A binder at this site on a Lachnospiraceae acyltransferase has to cover strands and loops where acidic and amide side chains lie among hydrophobic ones. Polar groups need partners when they lose their water, while the nonpolar patches between them need close packing. The binder here was an antibody Fv, and all of its structures and binding outcomes were computed, not measured.

Target sequence: MENAAYISPKCFFGSNKMHFGKGTFINYASFFDGSADIWIGGNCNIGMDCRFITGTHLIEDPSRRAGRYIAEPINIGNGCWIGAGVTILPGVTIGDGTVIGAGAVVTSNCENNSIYAGVPAKLIRRID

Starting design: VH: QVQLQHSGGGLEQPGGSLRISCAASGFTEGFLYDSWVRQAPGKGLQWVSTIKAILGLTHYADSVRGRFTVSRDTSKNMVYLQMNSLRVEDTALYYCVKKNFDEQFWGQGTLVTVSS VL: DIQMTQSPATLSVSPGETVTLSCRASQSVMNFLAWYRHKAGQAPMILVSGGSTRASGAPARFSGSGYGTEFTLTITSLQSEDFAVYYCLQYMGEHLTFGQGTKVEVK

Predicted structure:
């Protein structure tokens, strides 16, 4: 069983487009939007109550700002640590070995081997 | 079938400005991103800028940041590149690149020449 | 920025041969690596994305492999249209970077 991800109770999976690598641990009550693929590499730790959002809308006419529907995948590399309560927006890539502080909202791609935190998440420092 | 039409190229002096554009027709979905890629004479391909559908996020190569501005008009499926403070090294064939769900489309390019 | 180094710079081969092109990244790009063929007078054509996923419309003779920092493109049974310049592109970071290109020429 060394090849499976471990998934804690109360997680929601919106589709079968979830791809979790070997050794990855997903804590309680995380939400995985099913609009596009979610890739998480091996040996990651995903905190409780995280939200992986792959669907959104174009910002369009002022009379209805949520316009045409679009979806973009989320890609998380190997060995990442995603803190509790993190929200990841559509199309975000998080590089190998990166740490995301609890409660962050990740709106842009994150470099390898770095620490990001905040709303929106910003680079705090690079790590080895 | 998606078709990309370039416009706006030409000759300019160093320090001058040009705006180039690219229109898409023949598609039913929005584009996930629009990019500009250029090739200077005798050189390889160089990424210039990208604008993403998500939040309108923009990114620029270091060599053009502060001088070039990428923008799009989603209702017209247009992407624009406003090129200010032009330099001789900006001389290149500029391609627009548009990506929808799983396909990538390239225009044939427009030539920008910067010479004194 | 992540630097991409292609090798060899030039490859002289005969039609019908099988060749392998290399691309090395200065740091991990995970599988966010694309390959392009660029024939003179034409727009570049995407061949592979995601390190190993053949792009829609790309001929089956093209295959990519790799993850992290080392990537290869293999072209089996070279055709006349394959004598061109090939580029790798990393698209993991906010700044995209092309390799310098590998010219494949007839000999």
């Amino acid at each position: 069983m060394e090849n499976a991800a471990y998934i804690s109770p109360k997680c929601f999976f919106g589709s079968n487009k979830m791809h979790f690598g070997k050794g990855t641990f997903i804590n309680y009550a995380s939400f995985f939007d099913g609009s596009a693929d979610i890739w998480i590499g091996g040996n990651c730790n995903i905190g409780m109550d995280c939200r992986f959002i792959t669907g959104t809308h174009l910002i369009e006419d002022p009379s209805r700002r949520a316009g045409r529907y679009i979806a973009e995948p989320i890609n998380i590399g190997n060995g990442c640590w995603i803190g509790a309560g993190v929200t990841i927006l559509p199309g975000v890539t998080i590089g190998d070995g990166t740490v995301i502080g609890a409660g962050a909202v990740v709106t842009s791609n994150c470099e390898n081997n770095s620490i990001y935190a905040g709303v929106p998440a910003k680079l705090i420092r690079r790590i080895d | 079938q998606v078709q990309l039409q370039h416009s706006g190229g030409g000759l300019e002096q160093p320090g001058g400005s040009l705006r180039i554009s690219c229109a898409a027709s023949g598609f039913t979905e929005g584009f996930l991103y629009d990019s500009w890629v250029r090739q200077a004479p005798g050189k390889g391909l160089q990424w210039v800028s990208t604008i993403k559908a998500i939040l309108g996020l923009t990114h620029y190569a270091d060599s053009v940041r502060g001088r070039f501005t990428v923008s799009r008009d989603t209702s017209k499926n247009m992407v624009y590149l406003q090129m200010n403070s032009l330099r001789v090294e900006d001389t290149a064939l500029y391609y627009c690149v548009k990506k929808n769900f799983d396909e990538q489309f390239w225009g044939q390019g427009t030539l920008v020449t910067v010479s004194s | 920025d992540i630097q991409m180094t292609q090798s060899p710079a030039t490859l002289s081969v005969s039609p019908g041969e099988t060749v392998t092109l290399s691309c090395r990244a200065s740091q991990s790009v995970m599988n966010f690596l694309a390959w392009y063929r660029h024939k003179a007078g034409q727009a570049p054509m995407i061949l592979v994305s995601g390190g190993s996923t053949r792009a829609s419309g790309a001929p089956a003779r093209f295959s990519g492999s790799g993850y992290g920092t080392e990537f290869t493109l293999t072209i089996t049974s070279l055709q006349s249209e394959d004598f061109a310049v090939y580029y790798c592109l990393q698209y993991m970071g906010e700044h995209l970077t092309f390799g310098q290109g590998t010219k494949v020429e007839v000999k």

Residues are numbered sequentially along each chain, without an antibody numbering scheme. Binder residues are marked heavy-chain or light-chain, and all others belong to the target.

The first step was heavy-chain Y33R in CDR-H1, where the tyrosine had no lasting contact with the target. The design ranked far better and became the running best. The arginine formed a salt bridge with E72 and a hydrogen bond to the G91 backbone, probably because its long, positive side chain could serve both acceptors at once.

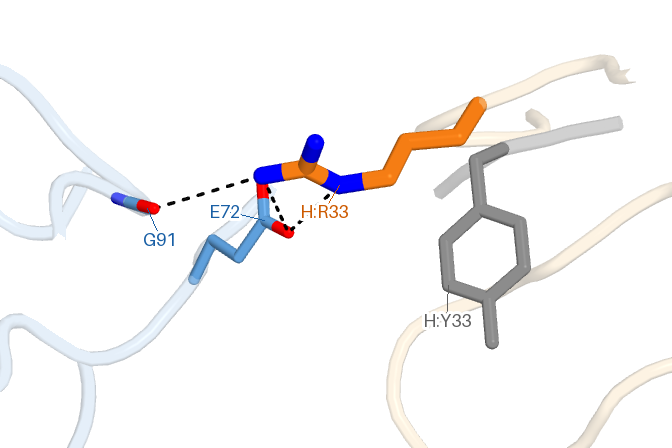
Heavy-chain Y33R is shown with E72 and G91, with the old side chain gray, the new one orange and target residues blue. Here and below, any dashes link polar atoms that lie close in one sampled model; the text follows the consensus of the predictions, so the two can differ.

The next step combined heavy-chain R33L, L55A and L57I. The arginine had held E72 and G91, and both CDR-H2 leucines had rested against T107. This version ranked far worse and was dropped. The model could not place it reliably, so its contacts are unknown. Losing the salt bridge is a plausible cause, although the changes were not separated.

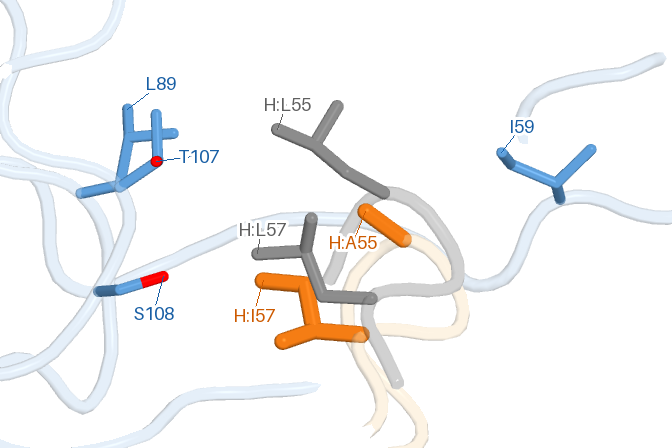
Heavy-chain L57I and L55A are shown with I59, L89, T107 and S108.

Light-chain S28Y replaced a CDR-L1 serine that hydrogen-bonded to D96 and, through its backbone, to N112. It ranked far worse. The backbone bond survived, but the D96 bond disappeared, as did those from light-chain Q27 to N112 and heavy-chain T28 to R68. The rigid ring may have shifted how the Fv sat.

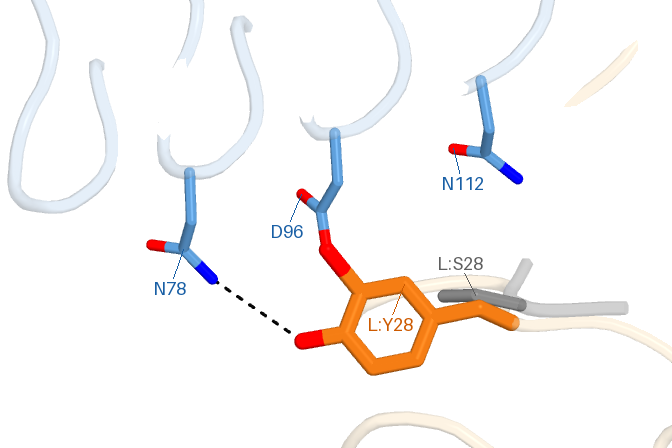
Light-chain S28Y is shown with N78, D96 and N112.

Heavy-chain R33N then came with light-chain M30N and E94L. The arginine had engaged E72 and G91, the methionine had covered G77, G95 and D96, and the glutamate had lain against S108 and N109, bonding to the latter's backbone. The combination ranked far worse. Heavy-chain N33 kept only a neutral hydrogen bond to E72, light-chain N30 bonded to D96 but left G77, and light-chain L94 packed without the backbone bond. New hydrogen bonds apparently could not replace the lost interactions, though no single change can be blamed.

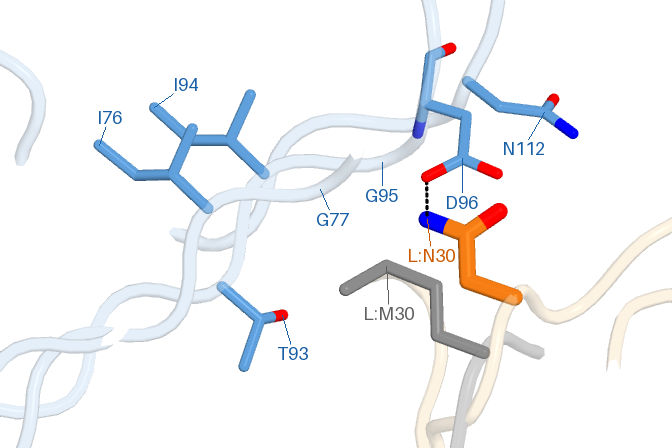
Light-chain M30N is shown with I76, G77, T93, I94, G95, D96 and N112.

Heavy-chain F101S removed a CDR-H3 ring that lay against A71. The ranking was about the same, and the running best stayed. Serine only grazed A71, suggesting that this packing contributed little.

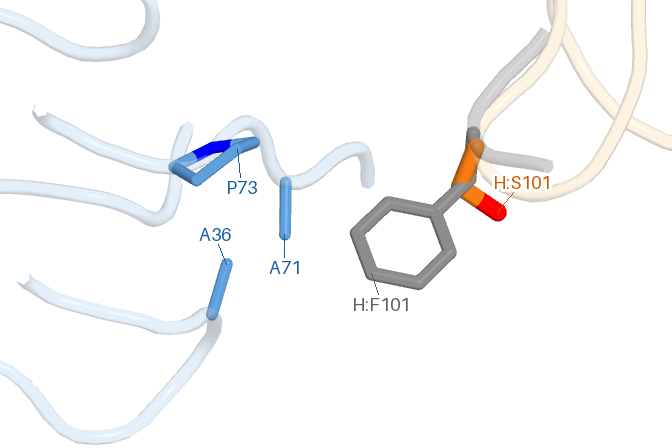
Heavy-chain F101S is shown with A36, A71 and P73.

Next door, heavy-chain N100K replaced an asparagine with no stable target contact. The result ranked worse. Lysine found no partner either, and although heavy-chain F101 and light-chain Y67 gained contacts, nothing at the interface explains the decline.

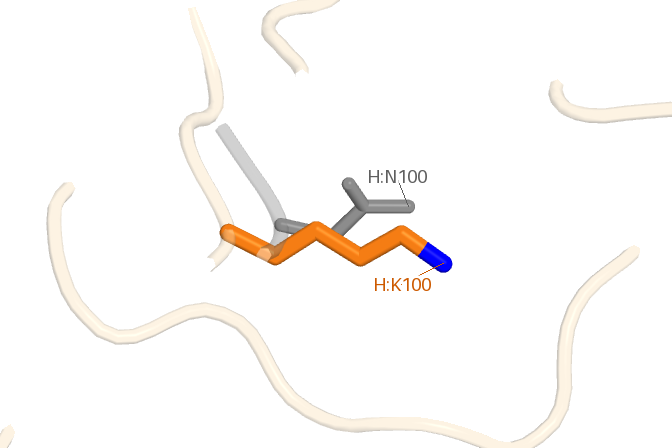
Heavy-chain N100K is shown with no target residue near enough to draw.

Light-chain E94Q took the charge off the CDR-L3 glutamate that met S108 and N109. This too ranked worse. Glutamine kept the S108 contact and the bond to the N109 backbone but stopped packing against N109. Since the side chains are nearly the same shape, the carboxylate probably mattered, perhaps as a stronger hydrogen-bond acceptor.

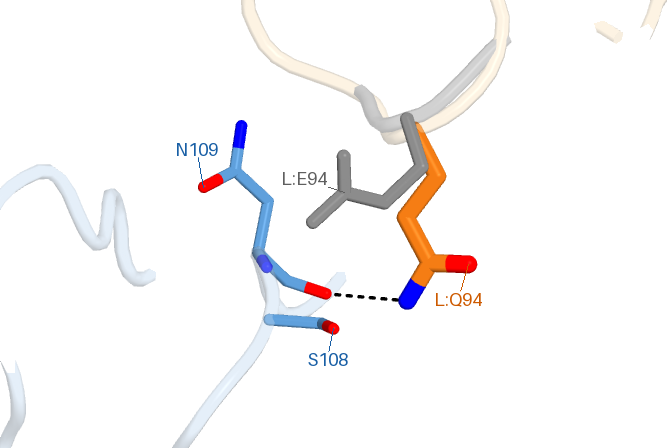
Light-chain E94Q is shown with S108 and N109.

Heavy-chain L32Y exchanged a CDR-H1 leucine that leaned on I70 and E72. The design ranked worse. Tyrosine touched the same residues, while heavy-chain T28 lost its bond to R68 and other contacts formed nearby. The hydroxyl may have been a poor fit, but the contacts do not settle this.

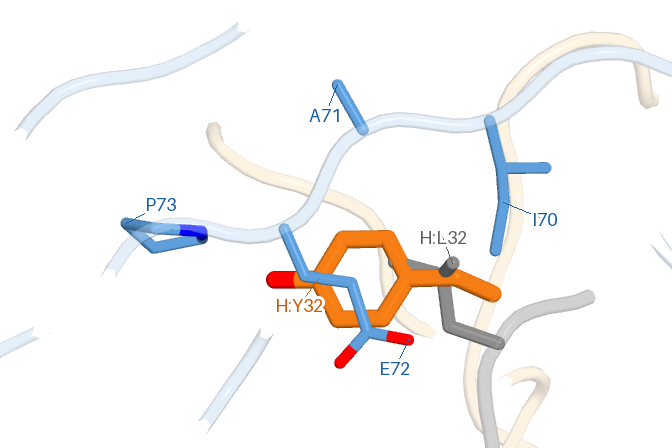
Heavy-chain L32Y is shown with I70, A71, E72 and P73.

Light-chain G93L added a side chain where CDR-L3 had only brushed N109. It ranked better and was carried forward. The leucine packed against E111, probably using the nonpolar stem of that glutamate to extend the interface.

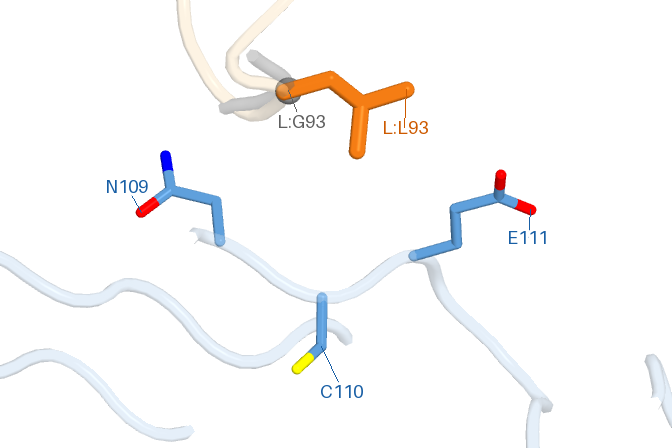
Light-chain G93L is shown with N109, C110 and E111.

Light-chain E94Y returned to the glutamate that contacted S108 and bonded to the N109 backbone. The variant ranked far worse. Tyrosine retained only packing on N109, and heavy-chain R33 lost its bond to G91. A large neutral ring seemed unable to stand in for the acid and may have disturbed the wider fit.

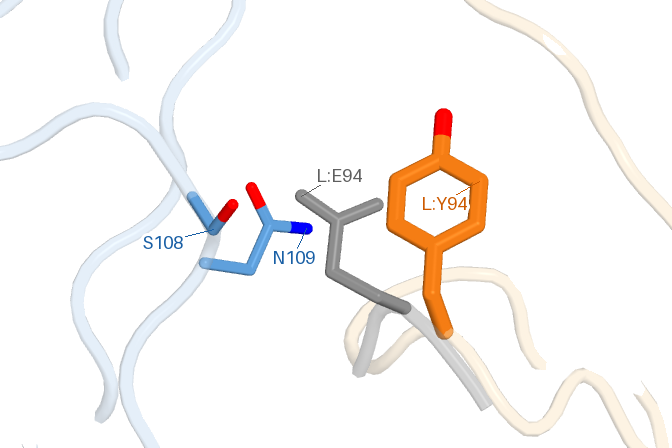
Light-chain E94Y is shown with S108 and N109.

Another step joined heavy-chain G30R and L55G with light-chain S28N. The glycine had skimmed L58 and R68, the leucine had covered T107, and the serine by now had only its backbone bond to N112. Together they ranked far worse. The arginine lay along R68, Y69 and I70 and bonded to the Y69 backbone, and the asparagine reached D96. However, heavy-chain positions 55 and 57 both lost T107, which may have outweighed those gains.

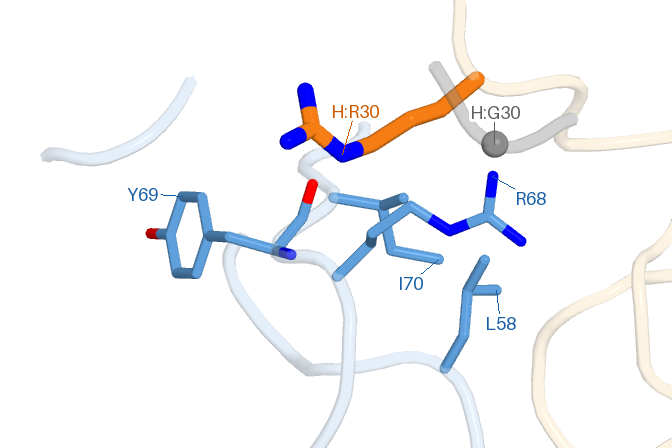
Heavy-chain G30R is shown with L58, R68, Y69 and I70.

Heavy-chain N100G and light-chain N31R and H95S all replaced residues with no persistent target contact. The design ranked better, and all three changes entered the running best. Light-chain R31 packed against W39 and hydrogen-bonded to N75, while the other two stayed out of contact and light-chain M30 left D96. Arginine suits an aromatic ring beside an amide, so it is the likeliest contributor, but it was not tested alone.

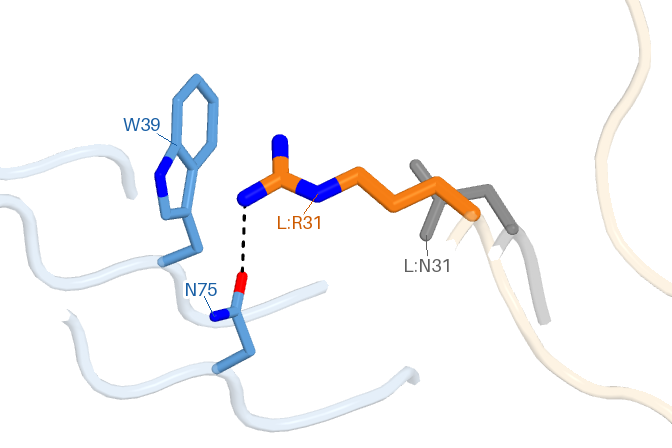
Light-chain N31R is shown with W39 and N75.

Light-chain Y91H changed a CDR-L3 residue at the fringe of N109. With the ranking essentially unchanged, it was not kept. Histidine was just as peripheral, and the loss of light-chain M92 packing on N112 had no evident cost.

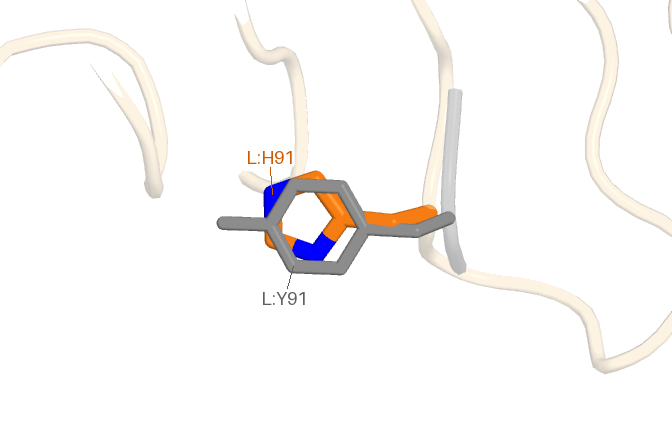
Light-chain Y91H is shown with no target residue near enough to draw.

Heavy-chain L32F was then paired with light-chain S28R and E94D. The old residues had contacted I70 and E72, N112, and S108 and N109, respectively. The set ranked about level and was not adopted. Phenylalanine added A71, arginine formed a salt bridge with D96, and aspartate bonded to both the backbone and side chain of N109. Losses elsewhere, including the bonds from heavy-chain K52 to T107 and light-chain Q27 to N112, may have offset these gains.

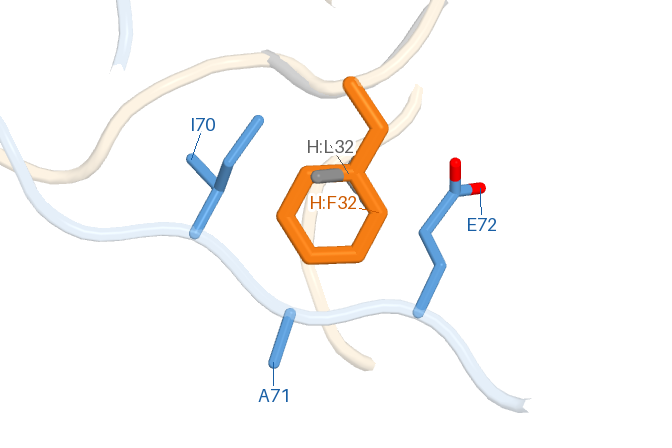
Heavy-chain L32F is shown with I70, A71 and E72.

Heavy-chain G30R was tried alone, replacing the glycine that lightly touched L58, R68 and I70. The ranking held steady, and glycine stayed. Arginine packed on R68 and I70 and bonded to the Y69 backbone, but heavy-chain T28 and K52 lost their bonds, suggesting an even trade. This change was therefore unlikely to have caused the earlier combination's decline by itself.

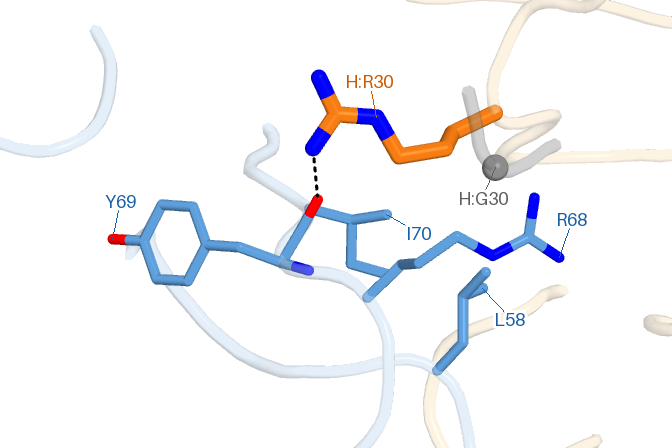
Heavy-chain G30R is shown with L58, R68, Y69 and I70.

Heavy-chain R33G and L57I came with light-chain R31Y. The arginines had held E72 and G91, and W39 and N75, while the leucine had touched T107. This design ranked far worse. Isoleucine still packed on T107, but neither the glycine nor the tyrosine held on to the target. Removing the arginines is the probable cause, though their shares cannot be separated.

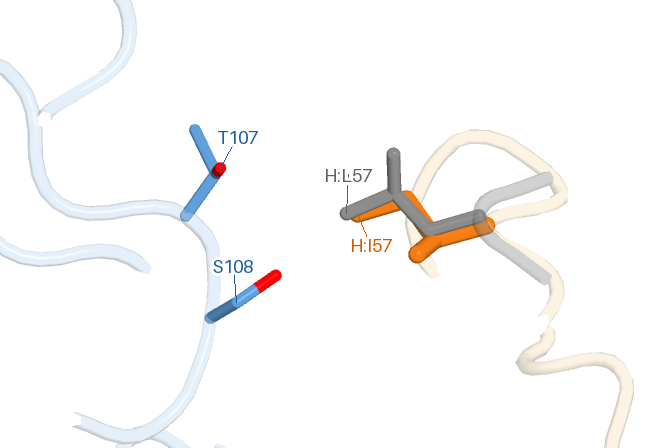
Heavy-chain L57I is shown with T107 and S108.

Light-chain E94D alone shortened the acid that met S108 and N109. It ranked about the same and was not retained. Aspartate gave up S108 but bonded to both the backbone and side chain of N109, while heavy-chain K52 lost T107. This supported the inference that charge mattered more than length here.

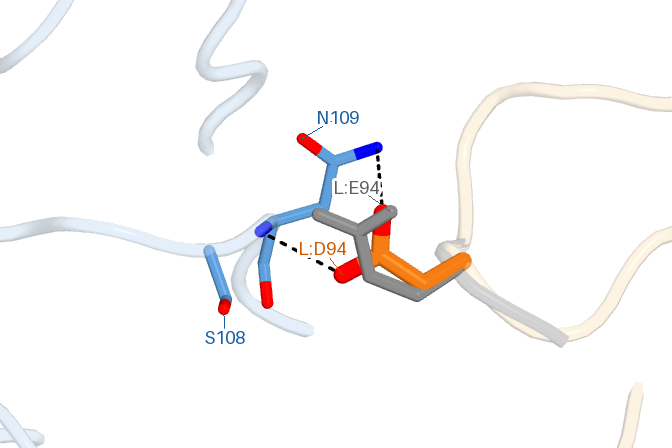
Light-chain E94D is shown with S108 and N109.

The best design overall carried heavy-chain Y33R and N100G and light-chain N31R, G93L and H95S. It ranked far better than the start, and its interface was predicted with confidence.

Final design: VH: QVQLQHSGGGLEQPGGSLRISCAASGFTEGFLRDSWVRQAPGKGLQWVSTIKAILGLTHYADSVRGRFTVSRDTSKNMVYLQMNSLRVEDTALYYCVKKGFDEQFWGQGTLVTVSS VL: DIQMTQSPATLSVSPGETVTLSCRASQSVMRFLAWYRHKAGQAPMILVSGGSTRASGAPARFSGSGYGTEFTLTITSLQSEDFAVYYCLQYMLESLTFGQGTKVEVK

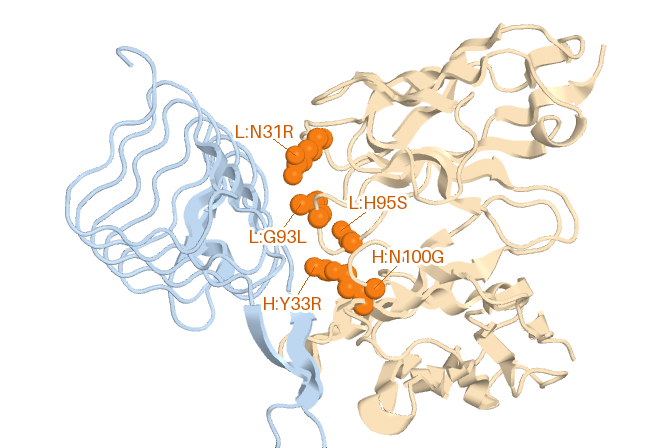
The final complex is shown with the target pale blue, the binder pale orange and the side chains that differ from the start as orange spheres.

The predictions favored, most clearly, an arginine at heavy-chain 33 to reach E72 and the G91 backbone. They also favored an acid of either length at light-chain 94 beside N109, and a leucine at light-chain 93 against E111. With evidence only from combined changes, they favored arginine at light-chain 31 for W39 and N75, methionine at light-chain 30 over G77 and G95, and hydrophobic cover of T107 from heavy-chain 55 and 57. Heavy-chain 30 and 101 and light-chain 91 tolerated the substitutions tried. The predictions argued against neutral residues at light-chain 94, tyrosine at light-chain 28 or heavy-chain 32, and lysine at heavy-chain 100. Added contacts did not improve the ranking in the steps where they came at the expense of established polar bonds or the packing on T107.